Mutating a minibinder against a Halomonas DUF3568 protein

The target is a DUF3568 family protein from Halomonas, or possibly one domain of it: MRRWLLGFVLTVTLGGCASMAPPAPAEPATGNVPGSVVEVLDESMALLMESGYVIRHADADLGRVEAILGRWPGYRVRLEVQPAERGSRVEMTALRGGYPLPPDLLEPWLMTLRSRLGSGL

The starting design is a 68-residue minibinder: SRKERIARILYEIHFRRQKRTSARIVRQVRRSGASAREAIEIFAEVGRINQIINAEFERFIEEFLEED

In silico complex, binder last:
């Protein structure tokens, strides 16, 4: 299935049948990573900015980062980081033009983050 | 439409400039020897400023796309 057709089908679905029902909340992509909350946030921000994002919001005490990619119609990501027994747990959501993206699309980014934190010594 | 194409170009130019500025700040912070918490606090302030600028820019884009 072509990637363009998936985006098109999602848009048509919301404009058609979904206009009668509210859209479901986005499922986050989740993963466990090594490092403290602060270390994970710092590395997450670095990877986001290397990926072309601009930071929108960051809070070390809440364990939160939000960022925007300036590619039309706009991508907004949110990361939530919480302590876990052997590192941290990361939850990631994203919007494209205000519509939620499926977590499958976010998993490669989380895998890259985990790899960077595991090799960051 | 032509207005939509122009809006897309302006949108991408705006964020490309903001991205370049942010990258410059990141390099300066990294060279300064700042701790991870100090870096996050600096990037939070940059983000707050960017959000103010972007809210005004997005209003401009919305008004530009409307017929005047």
């Amino acid at each position: 299935m072509r990637r363009w057709l998936l985006g098109f089908v999602l848009t048509v679905t919301l404009g058609g049948c979904a206009s009668m029902a509210p859209p479901a909340p986005a499922e986050p992509a989740t993963g466990n990573v090594p490092g403290s909350v602060v270390e994970v946030l710092d590395e997450s921000m670095a990877l986001l900015m290397e990926s072309g994002y601009v930071i929108r919001h960051a809070d070390a005490d809440l364990g939160r980062v939000e960022a925007i990619l300036g590619r039309w119609p706009g991508y907004r990501v949110r990361l939530e980081v919480q302590p876990a027994e052997r590192g941290s747990r990361v939850e990631m959501t994203a919007l494209r033009g205000g519509y939620p993206l499926p977590p499958d699309l976010l998993e490669p980014w989380l895998m890259t983050l985990r790899s960077r934190l595991g090799s960051g010594l | 439409s032509r207005k939509e194409r122009i809006a897309r170009i302006l949108y991408e130019i705006h964020f490309r400039r903001q991205k370049r500025t942010s990258a410059r700040i990141v390099r300066q912070v990294r060279r300064s020897g700042a701790s991870a918490r100090e870096a996050i606090e600096i990037f939070a302030e940059v983000g707050r400023i960017n959000q103010i600028i972007n809210a005004e820019f997005e209003r401009f884009i919305e008004e530009f796309l409307e017929e005047d």

The site spans a target helix bearing V38, D42, M45 and M49, a strand running through V54, I55 and R56, and nearby loops. The binder lays two helices across it. Each candidate is made from the incumbent, the best design so far, and compared with it. All structures and binding outcomes here come from computer prediction, with nothing measured at the bench.

The first candidate carries G47K in the binder's second helix, where glycine grazes target I55 and R56. It is predicted to bind far worse, with no reliable placement on the target. Probably the helix runs too close to the strand to admit a long lysine.

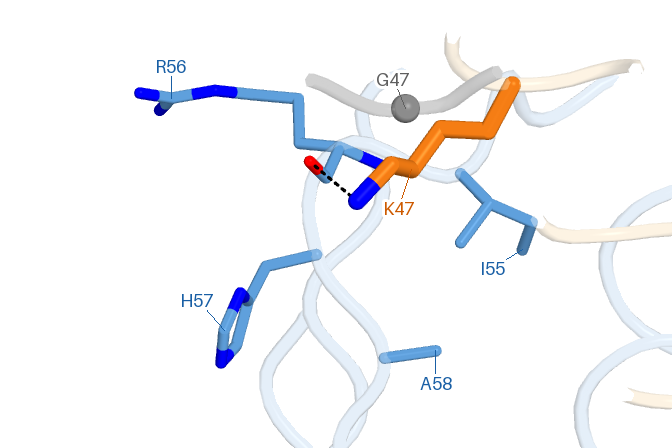
G47K, with the old residue in gray, the new side chain in orange and target I55, R56, H57 and A58 in blue. Dashes in these pictures mark polar contacts in a single prediction; the description keeps to bonds found in a majority of the models.

On the same helix, F43S removes a ring that rests against target M45 and M49. Predicted binding is about the same. Serine only brushes target M45 and I55, while binder K19 gains contact with target V54, which may offset the loss.

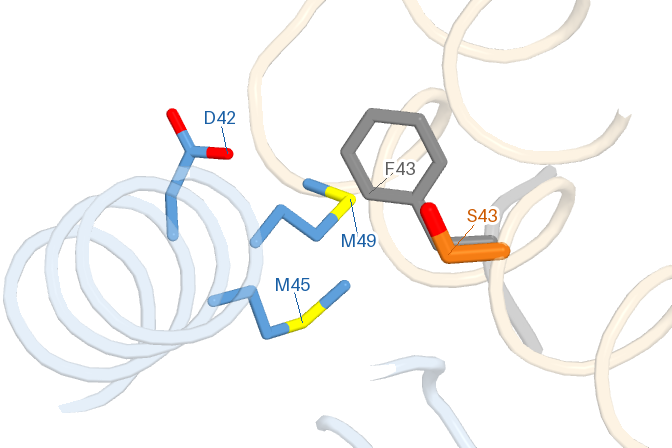
F43S beside target D42, M45 and M49.

Next come E12L, A36R and I40R together. Binder E12 skims the target loop from G70 to W72, A36 meets target D42, and I40 nestles among target V38, L41, M45 and A60. The candidate is predicted to bind far worse and finds no convincing pose. Putting a charge in that greasy hollow is a plausible cause, though the mutations cannot be separated here.

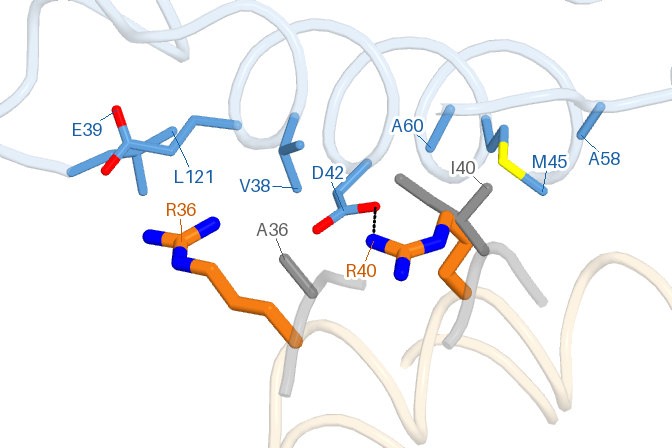
I40R and A36R near target V38, E39, D42, M45 and A60.

Another candidate combines I40R with R48I and Q51T. Binder R48 lightly touches target R56, and Q51 both lies against that arginine and hydrogen-bonds to it. The prediction is worse binding, with an uncertain pose. Disturbing the hollow or losing the hydrogen bond could each contribute.

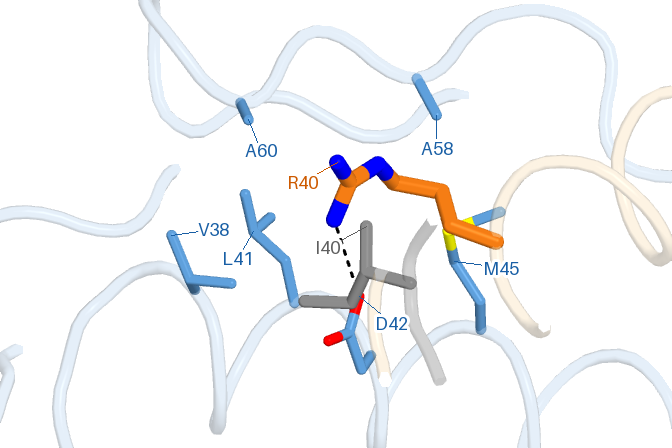
I40R among target V38, L41, M45 and A60.

A36L, R37K and A39T cluster early in the second helix. Both alanines meet target D42, A39 only faintly, while R37 leans on target V38 and forms a salt bridge with target D61. This trio is predicted to bind worse. Leucine reaches target E39 and D42 and threonine stays marginal, but lysine hardly engages either of arginine's partners. The lost bridge may be part of the cost.

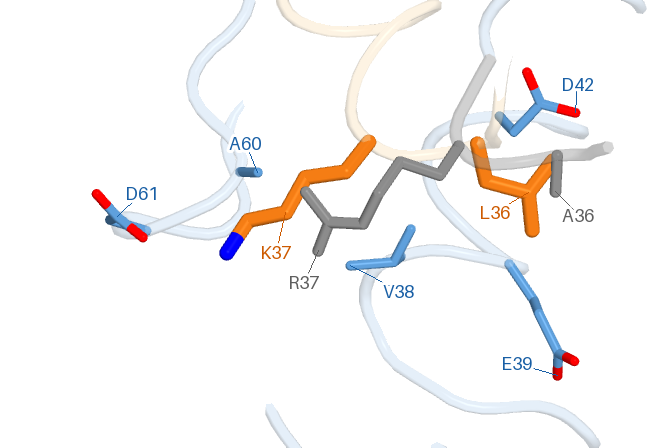
A36L and R37K with target V38, E39, D42 and D61.

In the first helix, R8Y, Q18L and R30W replace residues that contact target W72, V54 and D42, respectively. Binding is predicted to be far worse, and no dependable pose emerges. Tryptophan cannot keep arginine's salt bridge to target D42, which is one possible reason.

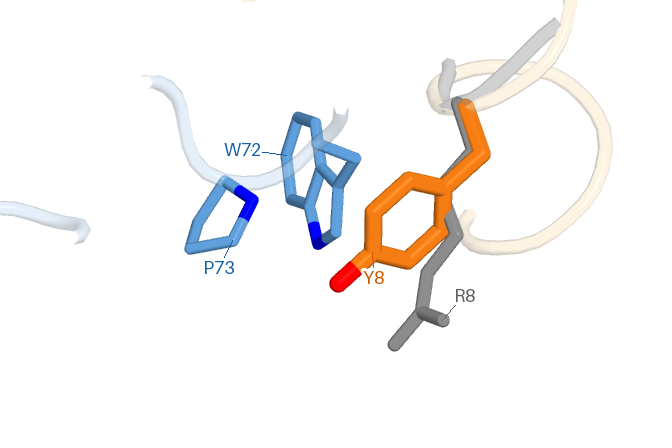
R8Y, laid onto the incumbent's pose, near target W72 and P73.

I40R now appears alone, replacing the isoleucine in the hollow formed by target V38, L41, M45 and A60. It is predicted to bind far worse, without a settled position. This mutation is therefore enough to do the damage, probably because a long, charged side chain fits poorly among nonpolar ones.

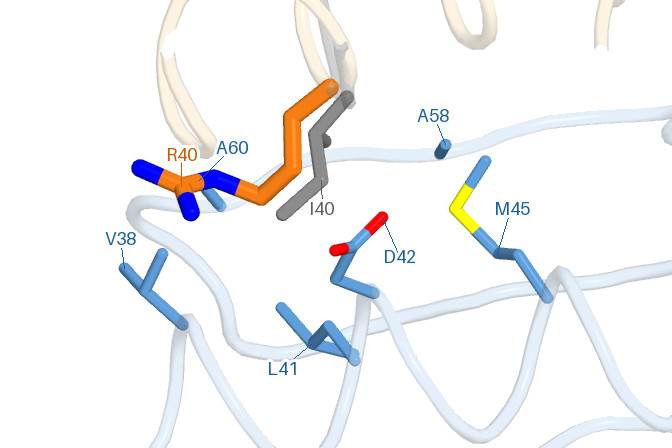
I40R, laid onto the incumbent's pose, with target V38, L41, M45 and A60.

A36T enlarges the binder alanine beside target D42. The candidate is predicted to bind worse. Threonine adds contact with target V38, but binder I40 loses target V38 and L41, and binder F43 loses target M49. The branched side chain seems to nudge the helix out of its seat.

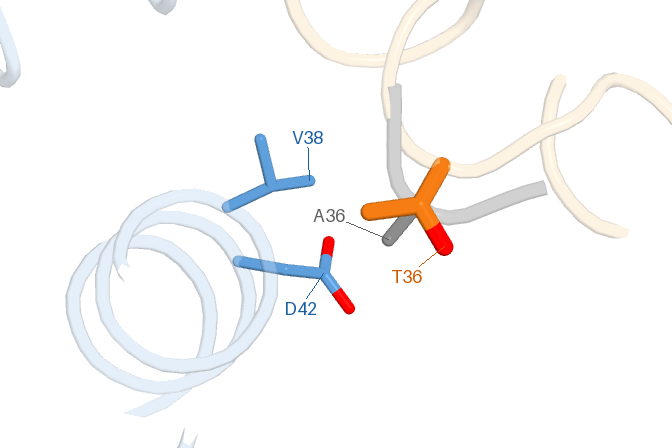
A36T beside target V38 and D42.

R8E, R30Y and F43S together alter the binder's contact with target W72, its bridge to D42 and its packing against M45 and M49. Far worse binding is predicted, with no trustworthy pose. Since F43S alone made little difference, suspicion falls on the arginine replacements or on the combination.

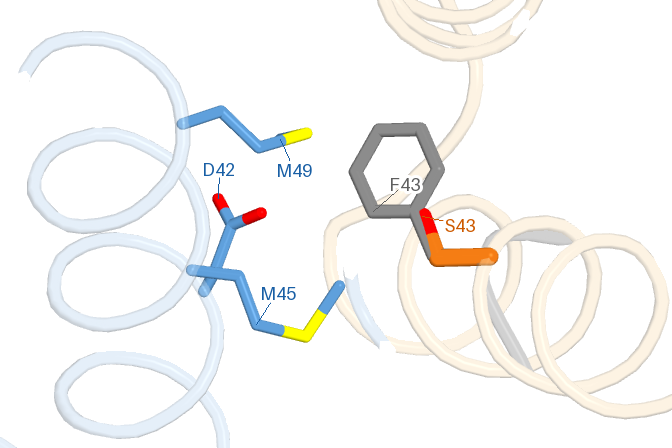
F43S with target D42, M45 and M49.

Q18M swaps a first-helix glutamine lying against target V54. It is predicted to bind worse. Methionine only grazes target V54 and I68, yet binder F15 gains contacts with target Y53, V54 and L69, so the contacts offer no clear explanation.

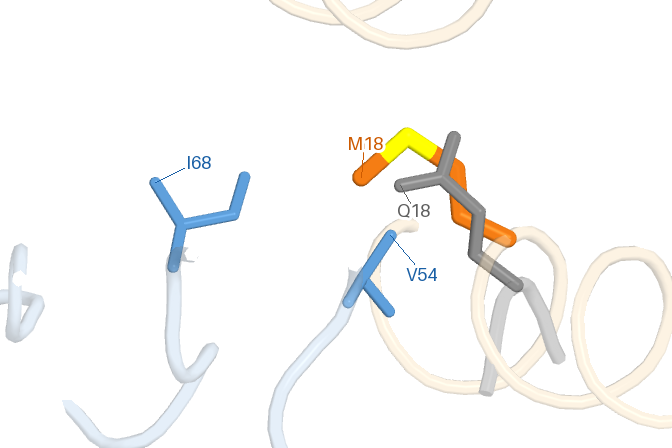
Q18M near target V54 and I68.

G47F puts a ring on the binder glycine next to target I55 and R56. This candidate is predicted to bind far worse and cannot be placed with confidence. Charged and aromatic replacements have now fared alike, suggesting that the problem is space.

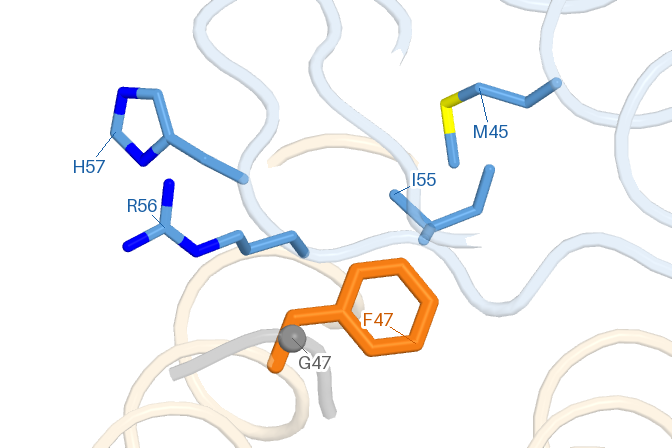
G47F with target M45, I55, R56 and H57.

Y11W, K19L and Q51E arrive together. Binder Y11 lies along target G70, R71, W72 and G74, while K19 meets target G52 and Q51 bonds to target R56. Predicted binding hardly moves. Tryptophan hydrogen-bonds to the target G70 backbone, leucine adds target V54, and binder E58 bridges to target R76, but the new glutamate nearly lets go of target R56. Gains and losses may cancel, and the starting design remains the incumbent.

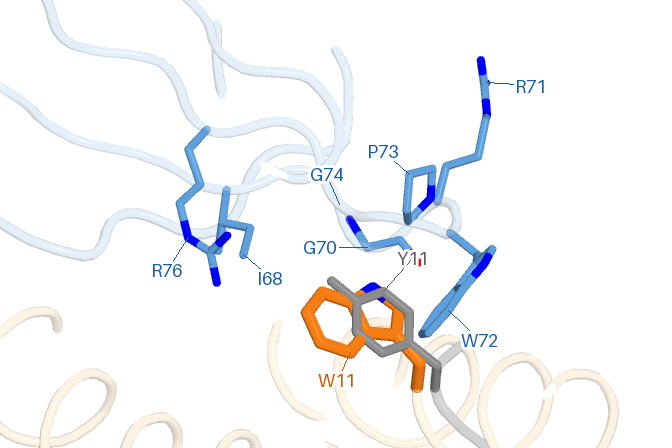
Y11W alongside target G70, R71, W72, P73 and G74.

V26L lengthens a first-helix side chain that touches target M49. It is predicted to bind far better and becomes the incumbent. Leucine covers both A46 and M49 of the target. Elsewhere, binder A36 gains target V38, binder F43 gains target I55, and binder N50 hydrogen-bonds to that isoleucine's backbone. A little more nonpolar reach may help both helices settle.

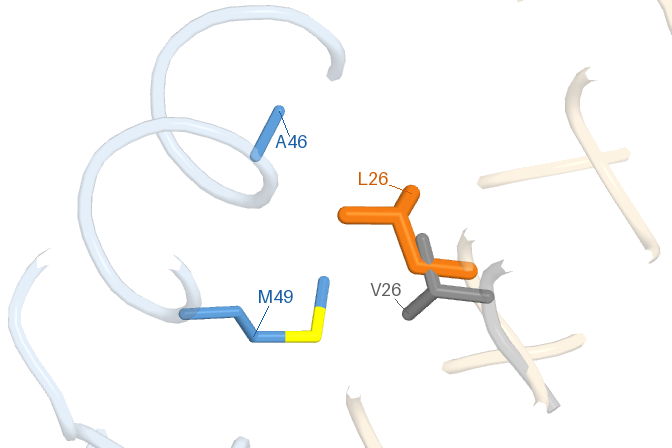
V26L beside target A46 and M49.

On that background come Y11R, L26V and N50F. They replace the tyrosine on the target loop from G70 to G74, the leucine over target A46 and M49, and the asparagine bonded to target I55. The result is predicted to bind better, and all three mutations carry forward.

The pose shifts. Binder R11 has no steady partner, the restored V26 reaches target A46, M49 and E50, and binder F50 rests on target V54. Binder E12 gains a salt bridge with target R71, binder F15 trades target I68 and G70 for G52 and L69, and binder R8 leaves target W72. The new seating may make leucine's extra length unnecessary, but no single mutation can take the credit.

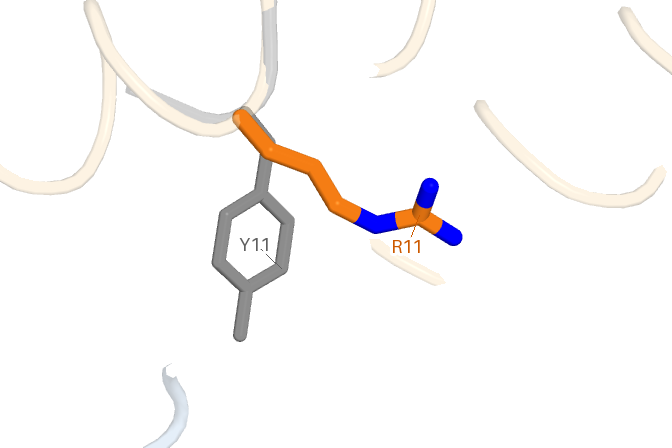
Y11R, with the old binder laid onto the new pose and no target residue near enough to draw.

F15L shrinks the first-helix residue now lying against target G52, L69 and R71. Predicted binding is essentially unchanged, so the incumbent stays. Leucine keeps only target R71, suggesting that the ring's other contacts are dispensable.

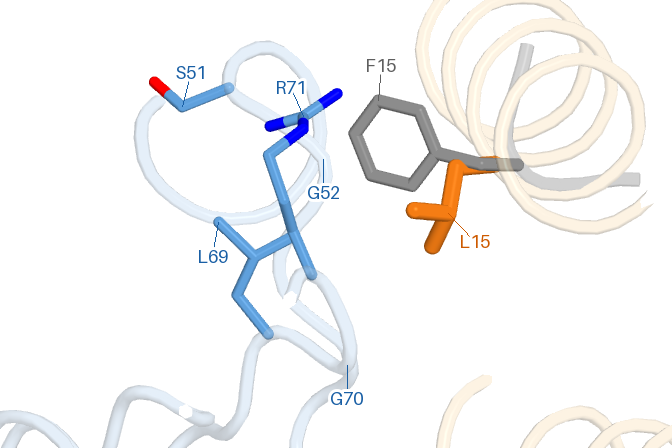
F15L near target G52, L69 and R71.

F43P replaces the binder ring covering target M45, A46 and M49. It is predicted to bind far worse, with no credible pose. Serine was tolerated here in the starting design, so proline's disruption of the helical backbone is a likelier cause than the missing ring.

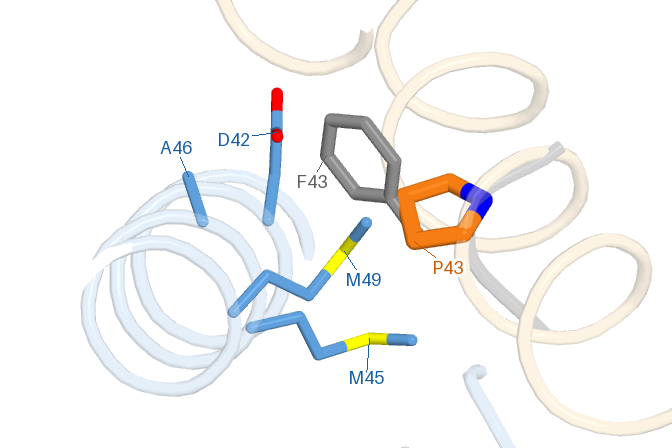
F43P, laid onto the incumbent's pose, with target M45, A46 and M49.

A39R extends a binder alanine that just reaches target D42. The candidate is predicted to bind about as well as the incumbent and is not kept. Arginine forms a salt bridge with target D42, but binder A36 loses target V38 and E39, and binder R30 comes near the like-charged target R116, perhaps cancelling the benefit.

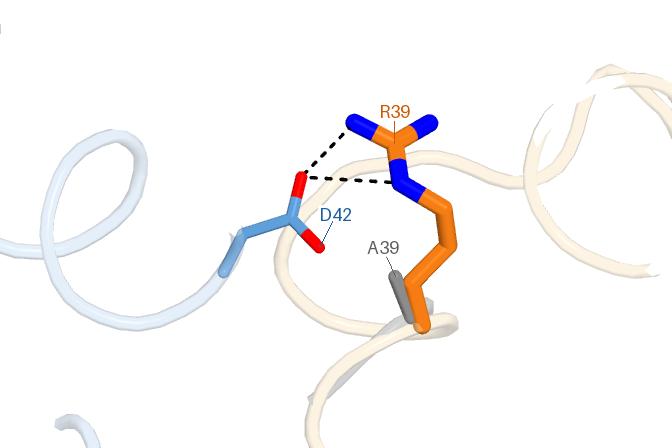
A39R beside target D42.

The best design overall differs from the start by Y11R and N50F and is predicted to bind far better than it, with a confidently modelled interface: SRKERIARILREIHFRRQKRTSARIVRQVRRSGASAREAIEIFAEVGRIFQIINAEFERFIEEFLEED

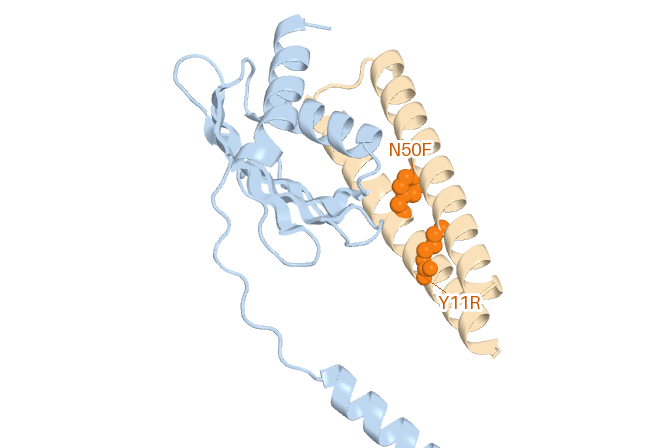
The final complex, with the target in pale blue, the binder in pale orange and side chains that differ from the start as orange spheres.

Against this target, the predictions favor a nonpolar core. Binder position 40 wants a hydrophobic side chain such as isoleucine for the hollow around target V38, L41, M45 and A60. Position 26 covers target A46 and M49, with leucine preferred in the original pose and valine serving in the shifted one. Binder F50 lies on target V54, though its own contribution was never isolated. Binder F15 and F43 add packing, but each tolerated a smaller replacement.

Around that core, the favored design pairs binder R30 with target D42 and E43, binder R37 with target D61, and binder E12 with target R71, while binder Q51 hydrogen-bonds to target I55 and R56. These positions were only mutated in groups, so their individual worth is uncertain. The predictions also favor keeping the binder small where it runs close to the target, with glycine at 47 and alanine at 36. They argue against bulk at either spot, arginine at 40, methionine at 18 and proline at 43.